Student: How does a nanobody grip a helix and a neighbouring strand, where charged side chains, greasy patches and exposed backbone lie close together? The target is a bacterial glycosyltransferase family 2 protein, possibly just one domain of it.

Target: MKTLTIFTPSYNRAYCLHKCYESLCKQSYKDFDWLIIDDGSTDNTKELVEKWCTRNNGFSIRYIYKNNGGLHTAYNAAIENIETELSMCIDSDDYVPDDGVEKILKFWHKYGSDEYAGIVGLD

Starting nanobody: QVQLQESGGGLVQAGGSLRLSCAASGNSYGLQFMGWYRQAPGKEREFVAAIRDDGSANYADSVKGRFTISRDNAKNTVYLQMNSLKPEDTAVYYCASLYQNYWGQGTQVTVSS

The predicted pose of the binder on its target:
């Protein structure tokens, strides 16, 4: 089991979601899963994510489609499906610096390992 | 919560055919996008083919025209018909649930010259 789940709520963001994907492919540490919660998209989001699911990414991609209910319902869906020690949300129109996961995991091992499993918010 | 069991592998001469089966069980969402991958000794696991519940399919360039993926939704079974087999098709073939990242145990396919 990986240490970190990165989850991304997405609604009609096919035009920019590839930037997030590409940044995850460039991570120096691959000790994470990517969980995409599709909040009822009508654009090419499903087709795009299916293409990525067929590749050897070095990290796992999970995709969950749900009827549109707004951001809070996508957050709830993500939380219900996370089993890793850590989680963090990355917006569908954002990206992660090349050493982002590395920094998160090093910080957690240094300061947080004796406490509860947590959610890390980085923007 | 998807269980996948591959069968149909074996030894076959170059130019021959095999049909692989993947019996699937579990939640219906996890069965909507299914695929086959293969891994030869010393190589990374590679994509072979994928099929959606509506029957639409995608193939790796290396197998187009030789391999056909299909499914029987009533039996929750996915098939890979492999024709015109070549020694480079020798690998362990894995069935996968692509939306939920579940994998079978694999079945060995060996193509002799």
């Amino acid at each position: 089991m990986k240490t970190l789940t990165i989850f991304t709520p997405s609604y009609n963001r096919a035009y920019c979601l590839h930037k997030c994907y590409e940044s995850l492919c460039k991570q120096s540490y691959k000790d994470f899963d990517w969980l995409i919660i599709d909040d009822g998209s009508t654009d090419n989001t499903k087709e795009l994510v299916e293409k990525w699911c067929t590749r050897n990414n070095g990290f796992s991609i999970r995709y969950i489609y749900k009827n549109n209910g707004g951001l809070h319902t996508a957050y709830n869906a993500a939380i219900e499906n996370i089993e890793t020690e850590l989680s963090m949300c990355i917006d569908s129109d954002d990206y992660v610096p090349d050493d982002g996961v590395e920094k998160i995991l090093k910080f957690w091992h240094k300061y947080g390992s004796d406490e509860y499993a947590g959610i890390v918010g980085l923007d | 919560q998807v269980q996948l069991q591959e069968s149909g592998g074996g030894l076959v001469q170059a130019g021959g055919s095999l049909r692989l089966s993947c019996a699937a069980s579990g939640n219906s969402y996890g069965l909507q996008f299914m695929g086959w991958y293969r891994q030869a000794p010393g190589k990374e696991r590679e994509f072979v083919a994928a099929i959606r519940d509506d029957g639409s399919a995608n193939y790796a360039d290396s197998v187009k025209g030789r391999f056909t993926i299909s499914r029987d939704n009533a039996k929750n079974t996915v098939y890979l018909q492999m024709n015109s087999l070549k020694p480079e098709d020798t690998a362990v073939y894995y069935c996968a649930s692509l939306y939920q990242n579940y994998w079978g145990q694999g079945t060995q396919v060996t193509v002799s010259s």

Tutor: It has to balance nonpolar contact against polar pairing. Every structure and binding effect here is a prediction from modelled interfaces, not a measurement. Numbering runs sequentially along each chain, without an antibody scheme.

The target offers K46, E50, C53 and T54 on the helix, N56 and S60 in loops, and R62 to Y65 on the strand. The binder's framework residues Y37 and F47 rest against target T54, while its CDR loops reach both helix and strand.

Student: What does F33→L/Y99→P do, in CDR1 and CDR3?

Tutor: Predicted affinity decreases sharply, and no reliable pose emerges. Both original rings lean on target E50, and binder Y99 also pairs its backbone with target Y63. Proline lacks a backbone NH and might disrupt that pairing, though either substitution could be responsible.

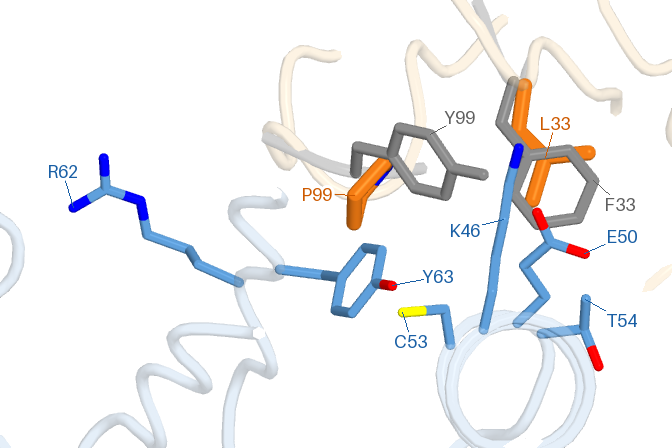
F33→L/Y99→P overlaid on the earlier pose, with old side chains gray, new ones orange and target residues, including E50 and Y63, blue. Throughout, dashed lines are the polar contacts of just the one model drawn; the text goes by what most predictions agree on, which may be fewer bonds.

Student: And Y29→G/Y99→E?

Tutor: It is far less likely to bind, by the model, and cannot be placed confidently. Glycine removes the CDR1 side chain that hydrogen-bonds to the backbone of target Y63 and Y65. Glutamate would put negative charge beside target E50. Both are plausible costs.

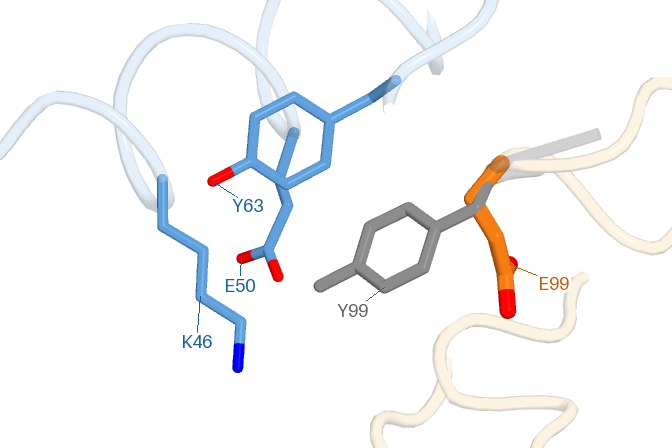
Y99→E overlaid on the earlier pose beside target K46, E50 and Y63.

Student: What about Y99→F alone?

Tutor: This is expected to be a stronger binder and becomes the best design so far. The hydrogen bond to target E50 goes, but the ring now touches K46 and C53 as well as E50 and Y63, keeping the backbone pairing. Binder Q100 also gains a bond to that Y63 backbone. Without its hydroxyl, the ring probably nestles better among the nonpolar parts of these side chains.

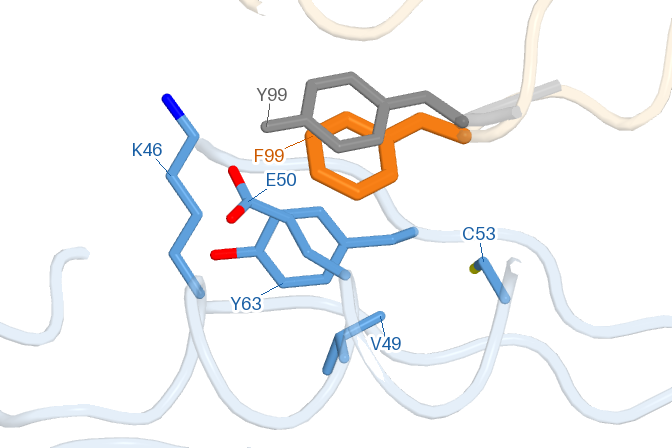
Y99→F among target K46, V49, E50, C53 and Y63.

Student: Next, Q32→E in CDR1?

Tutor: Predicted affinity is essentially unchanged, so Q32 stays. Glutamine only grazes target K46, and glutamate finds no lasting partner. A nearby opposite charge does not guarantee a salt bridge.

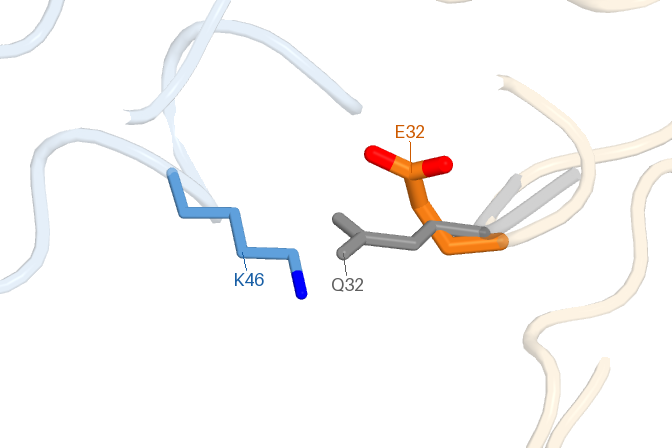
Q32→E near target K46.

Student: How does Y29→K/F99→Y fare?

Tutor: The model makes it much less likely to bind and finds no trustworthy pose. Binder Y29 lies along target Y63 to Y65, bonding to their backbone, a role flexible lysine may fill poorly. Position 99 also regains its hydroxyl, so the effects are mixed.

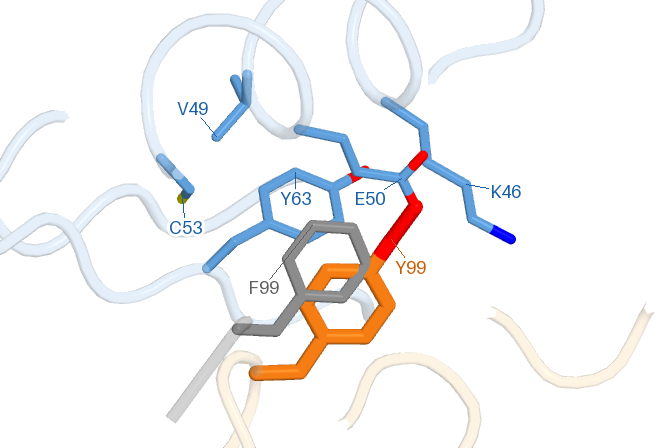
F99→Y beside target K46, V49, E50, C53 and Y63.

Student: And R52→N/N101→S, in CDR2 and CDR3?

Tutor: Predicted affinity increases, and both are carried forward. Position 52 gives up its salt bridge to target E50, while binder D53 forms one with target K46. Serine keeps the hydrogen bond to target S60, binder L98 meets target C53, and binder Q100 loses its backbone bond. Neither substitution can take the credit alone.

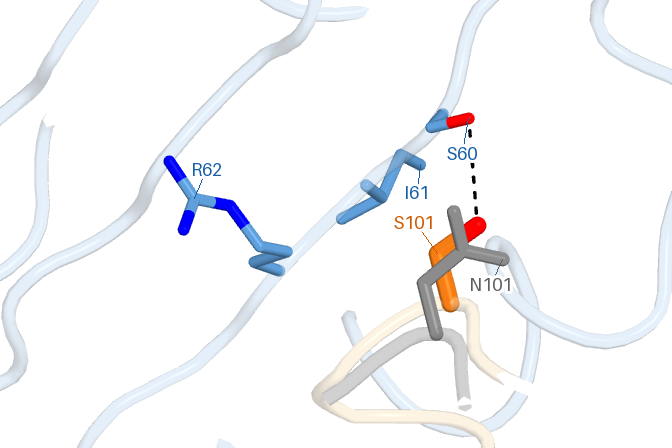
N101→S beside target S60, I61 and R62.

Student: What happens with Y29→F/F99→Y?

Tutor: It is expected to be a weaker binder than the best design so far. The ring at 29, by now touching only target I64, spreads onto Y63 and Y65. But tyrosine at 99 trades contact with target K46 and V49 for a hydrogen bond to E50, and binder D53 loses its salt bridge. That fits a preference for phenylalanine at 99, without isolating it.

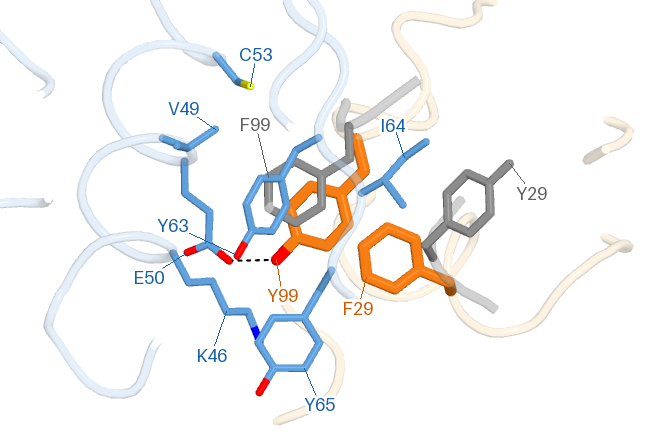
Y29→F/F99→Y with target K46, E50 and Y63 to Y65.

Student: And N52→S/F99→Y?

Tutor: Predicted affinity decreases. Serine hydrogen-bonds to target K46 and E50, tyrosine bonds to E50, and binder D54 forms a salt bridge with K46. However, position 99 loses its backbone pairing, and bonds to target C53, N56 and S60 disappear. The new polar contacts seem not to repay those losses.

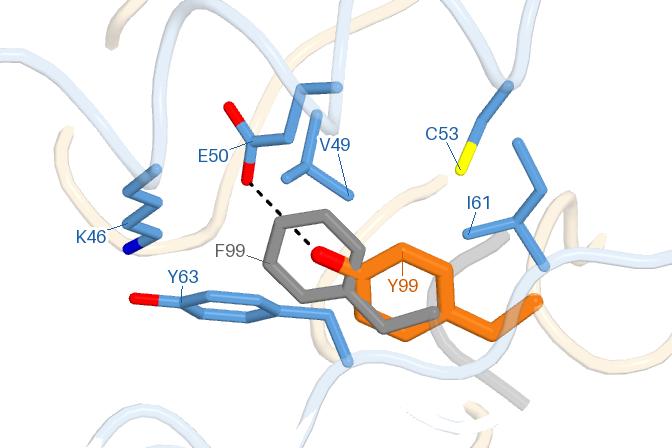
F99→Y near target K46, E50, C53 and Y63.

Student: What does F99→V do?

Tutor: A far weaker binder is expected, with no dependable pose. Valine is probably too short to span from the target's helix to Y63 as the ring does.

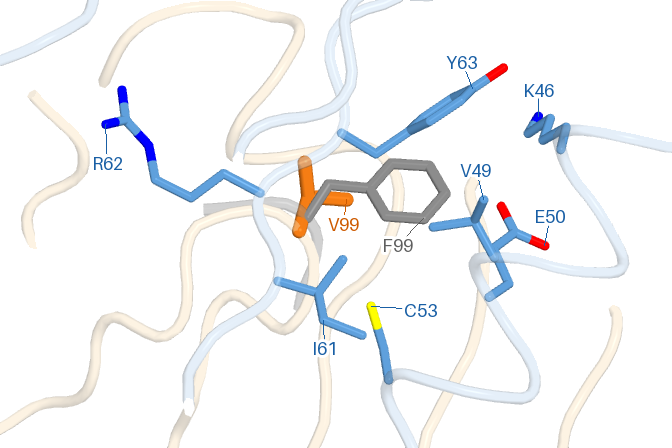
F99→V amid target K46, V49, E50, C53 and Y63.

Student: And F99→V/Q100→K?

Tutor: Again predicted affinity falls steeply, and the placement is uncertain. Binder Q100 only brushes target R62 and Y63. Lysine might be repelled by that arginine, but valine alone already produces a large drop.

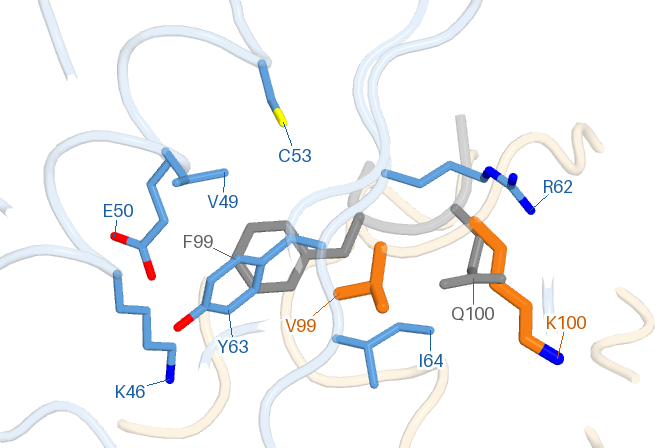
F99→V/Q100→K overlaid on the earlier pose near target E50, R62 and Y63.

Student: How about F99→L?

Tutor: It is less likely to bind, by the model, though the drop is smaller than with valine. Leucine keeps the backbone pairing and contact with target K46, E50 and Y63, but misses V49, and binder D53 loses its salt bridge. It seems to be a partial substitute for the flat ring.

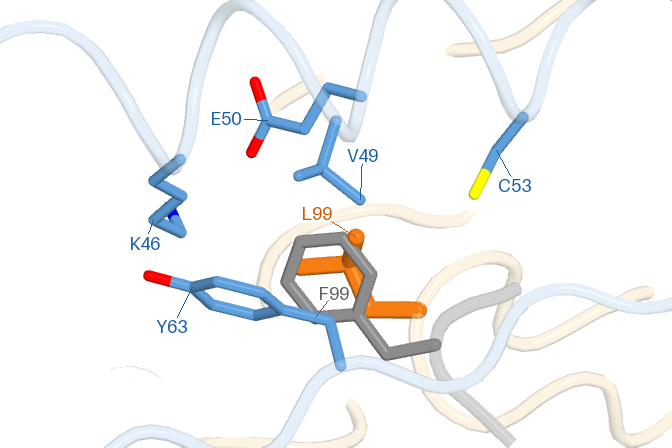
F99→L among target K46, V49, E50, C53 and Y63.

Student: What follows from S101→L?

Tutor: Predicted affinity decreases greatly. Leucine rests against target S60 and R62 but cannot make the side-chain hydrogen bond to S60 that serine and asparagine both offer. This spot appears to want a polar partner.

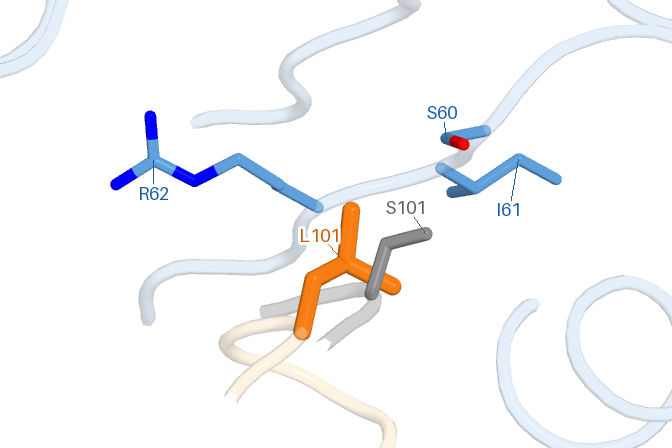
S101→L beside target S60, I61 and R62.

Student: And F33→H/N52→K?

Tutor: This variant is expected to be a much weaker binder, and its pose is unresolved. Binder F33 covers target E50 and T54, which the smaller, more polar histidine may do poorly. Lysine could in principle pair with E50, so the cause remains open.

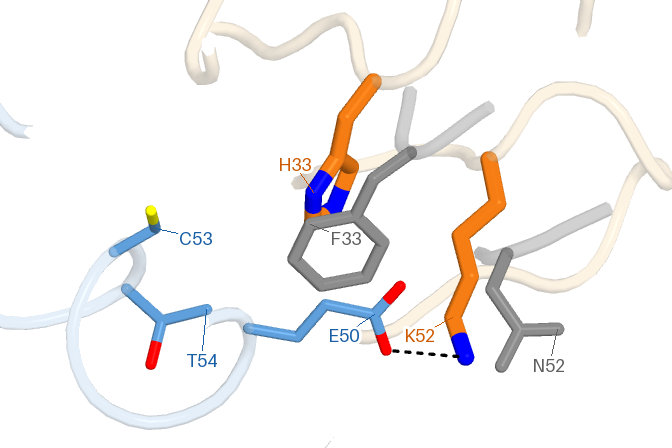
F33→H/N52→K near target E50, C53 and T54.

Student: What about N52→R/L98→F?

Tutor: By the model it is more likely to bind, making it the best design so far. Arginine restores the salt bridge to target E50, while binder D53 loses its own. The CDR3 ring at 98 extends contact from target C53 to T54, and binder R45 gains a backbone bond to target N56. Fuller coverage of the helix may help, but the two substitutions are not separated.

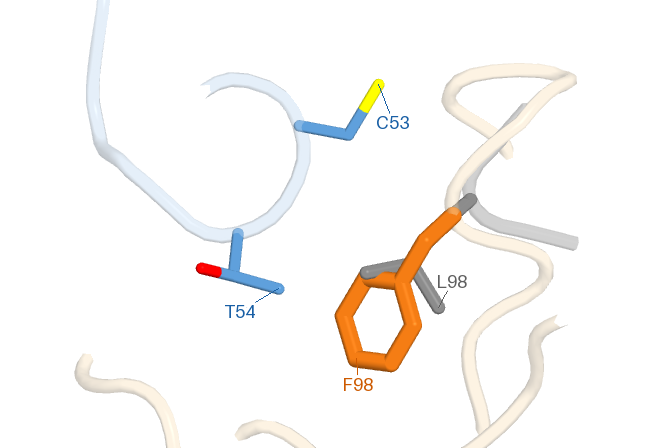
L98→F against target C53 and T54.

Student: And F98→V/Q100→W?

Tutor: Predicted affinity drops a long way. Valine keeps target C53 but loses T54. Tryptophan settles on target I64 as binder Y29 loses that contact, suggesting competition for space. The bond to target N56 also goes.

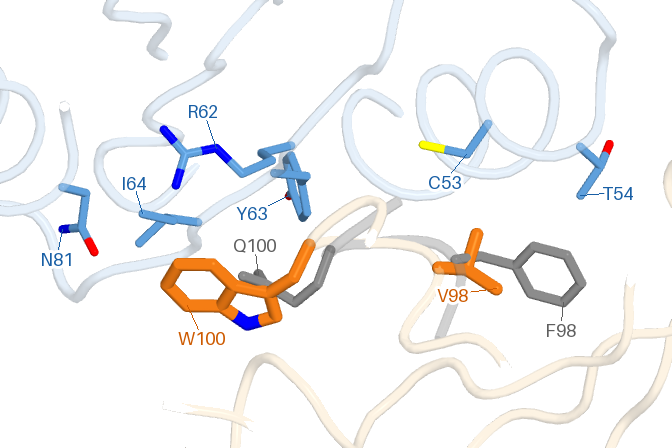
F98→V/Q100→W with target C53, T54 and R62 to I64.

Student: How does F99→I compare?

Tutor: It is far less likely to bind, by the model, which settles on no convincing pose. Isoleucine is the same size as leucine but, like valine, branches next to the backbone. That shape may suit the gap beside target Y63 especially badly.

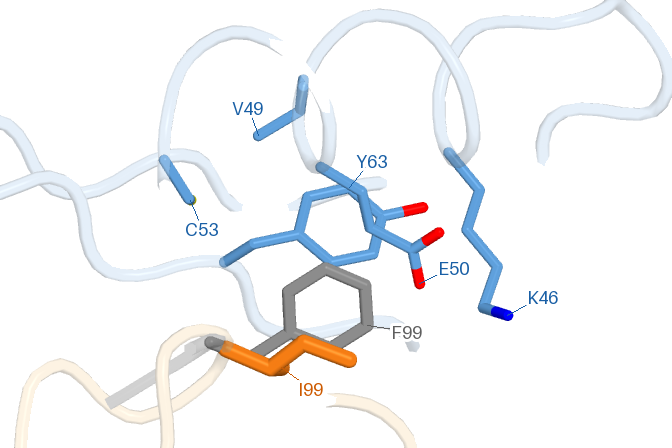
F99→I among target K46, V49, E50, C53 and Y63.

Student: And F99→Y/Q100→Y?

Tutor: A weaker binder is expected. Position 99 again gains a hydrogen bond to target E50 and loses contact with K46, while tyrosine at 100 merely skims target R62. Binder Y29 regains bonds to the strand's backbone, apparently without compensating.

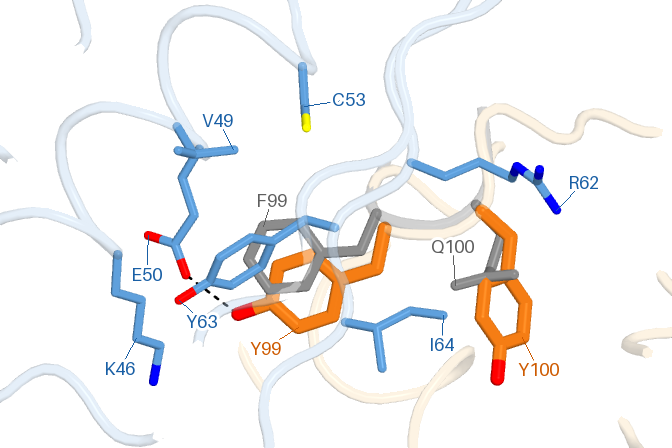
F99→Y/Q100→Y with target K46, E50 and R62 to I64.

Student: Which design is best overall?

Tutor: The one carrying L98→F/Y99→F/N101→S relative to the start, with arginine back at 52. Its predicted affinity is far higher than the starting design's, though the modelled interface is only moderately confident.

Final nanobody: QVQLQESGGGLVQAGGSLRLSCAASGNSYGLQFMGWYRQAPGKEREFVAAIRDDGSANYADSVKGRFTISRDNAKNTVYLQMNSLKPEDTAVYYCASFFQSYWGQGTQVTVSS

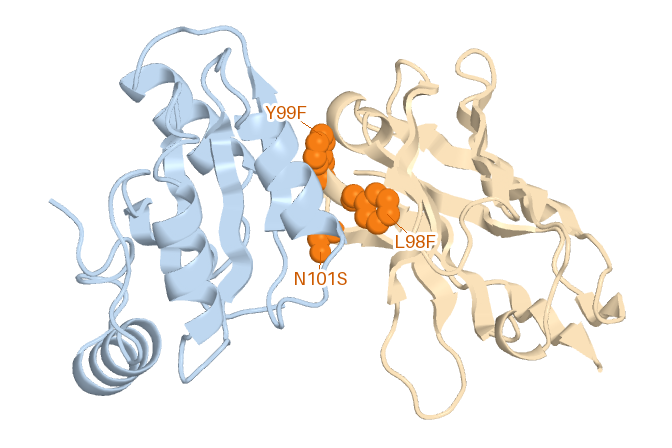
The whole final complex, with the target pale blue, the binder pale orange and side chains that differ from the start as orange spheres.

Student: So what does this target want from a binder?

Tutor: The predictions most clearly favor phenylalanine at binder position 99, lying between target K46, E50 and Y63 and pairing backbones with Y63. They also favor a small polar side chain at 101 to hydrogen-bond with target S60.

Less firmly, since they change only in combinations, they favor rings at 33 and 98 over the target's helix and tyrosine at 29 against its strand. Binder Y37, F47 and R45, never varied, hold the region from target C53 to N56. Arginine at 52 pairs with target E50, but an improved design also does without it.

The predictions argue against aliphatic residues at 99, especially valine and isoleucine, and against leucine at 101. Even tyrosine at 99 is disfavored, as its extra hydrogen bond seems worth less here than a well-seated nonpolar ring.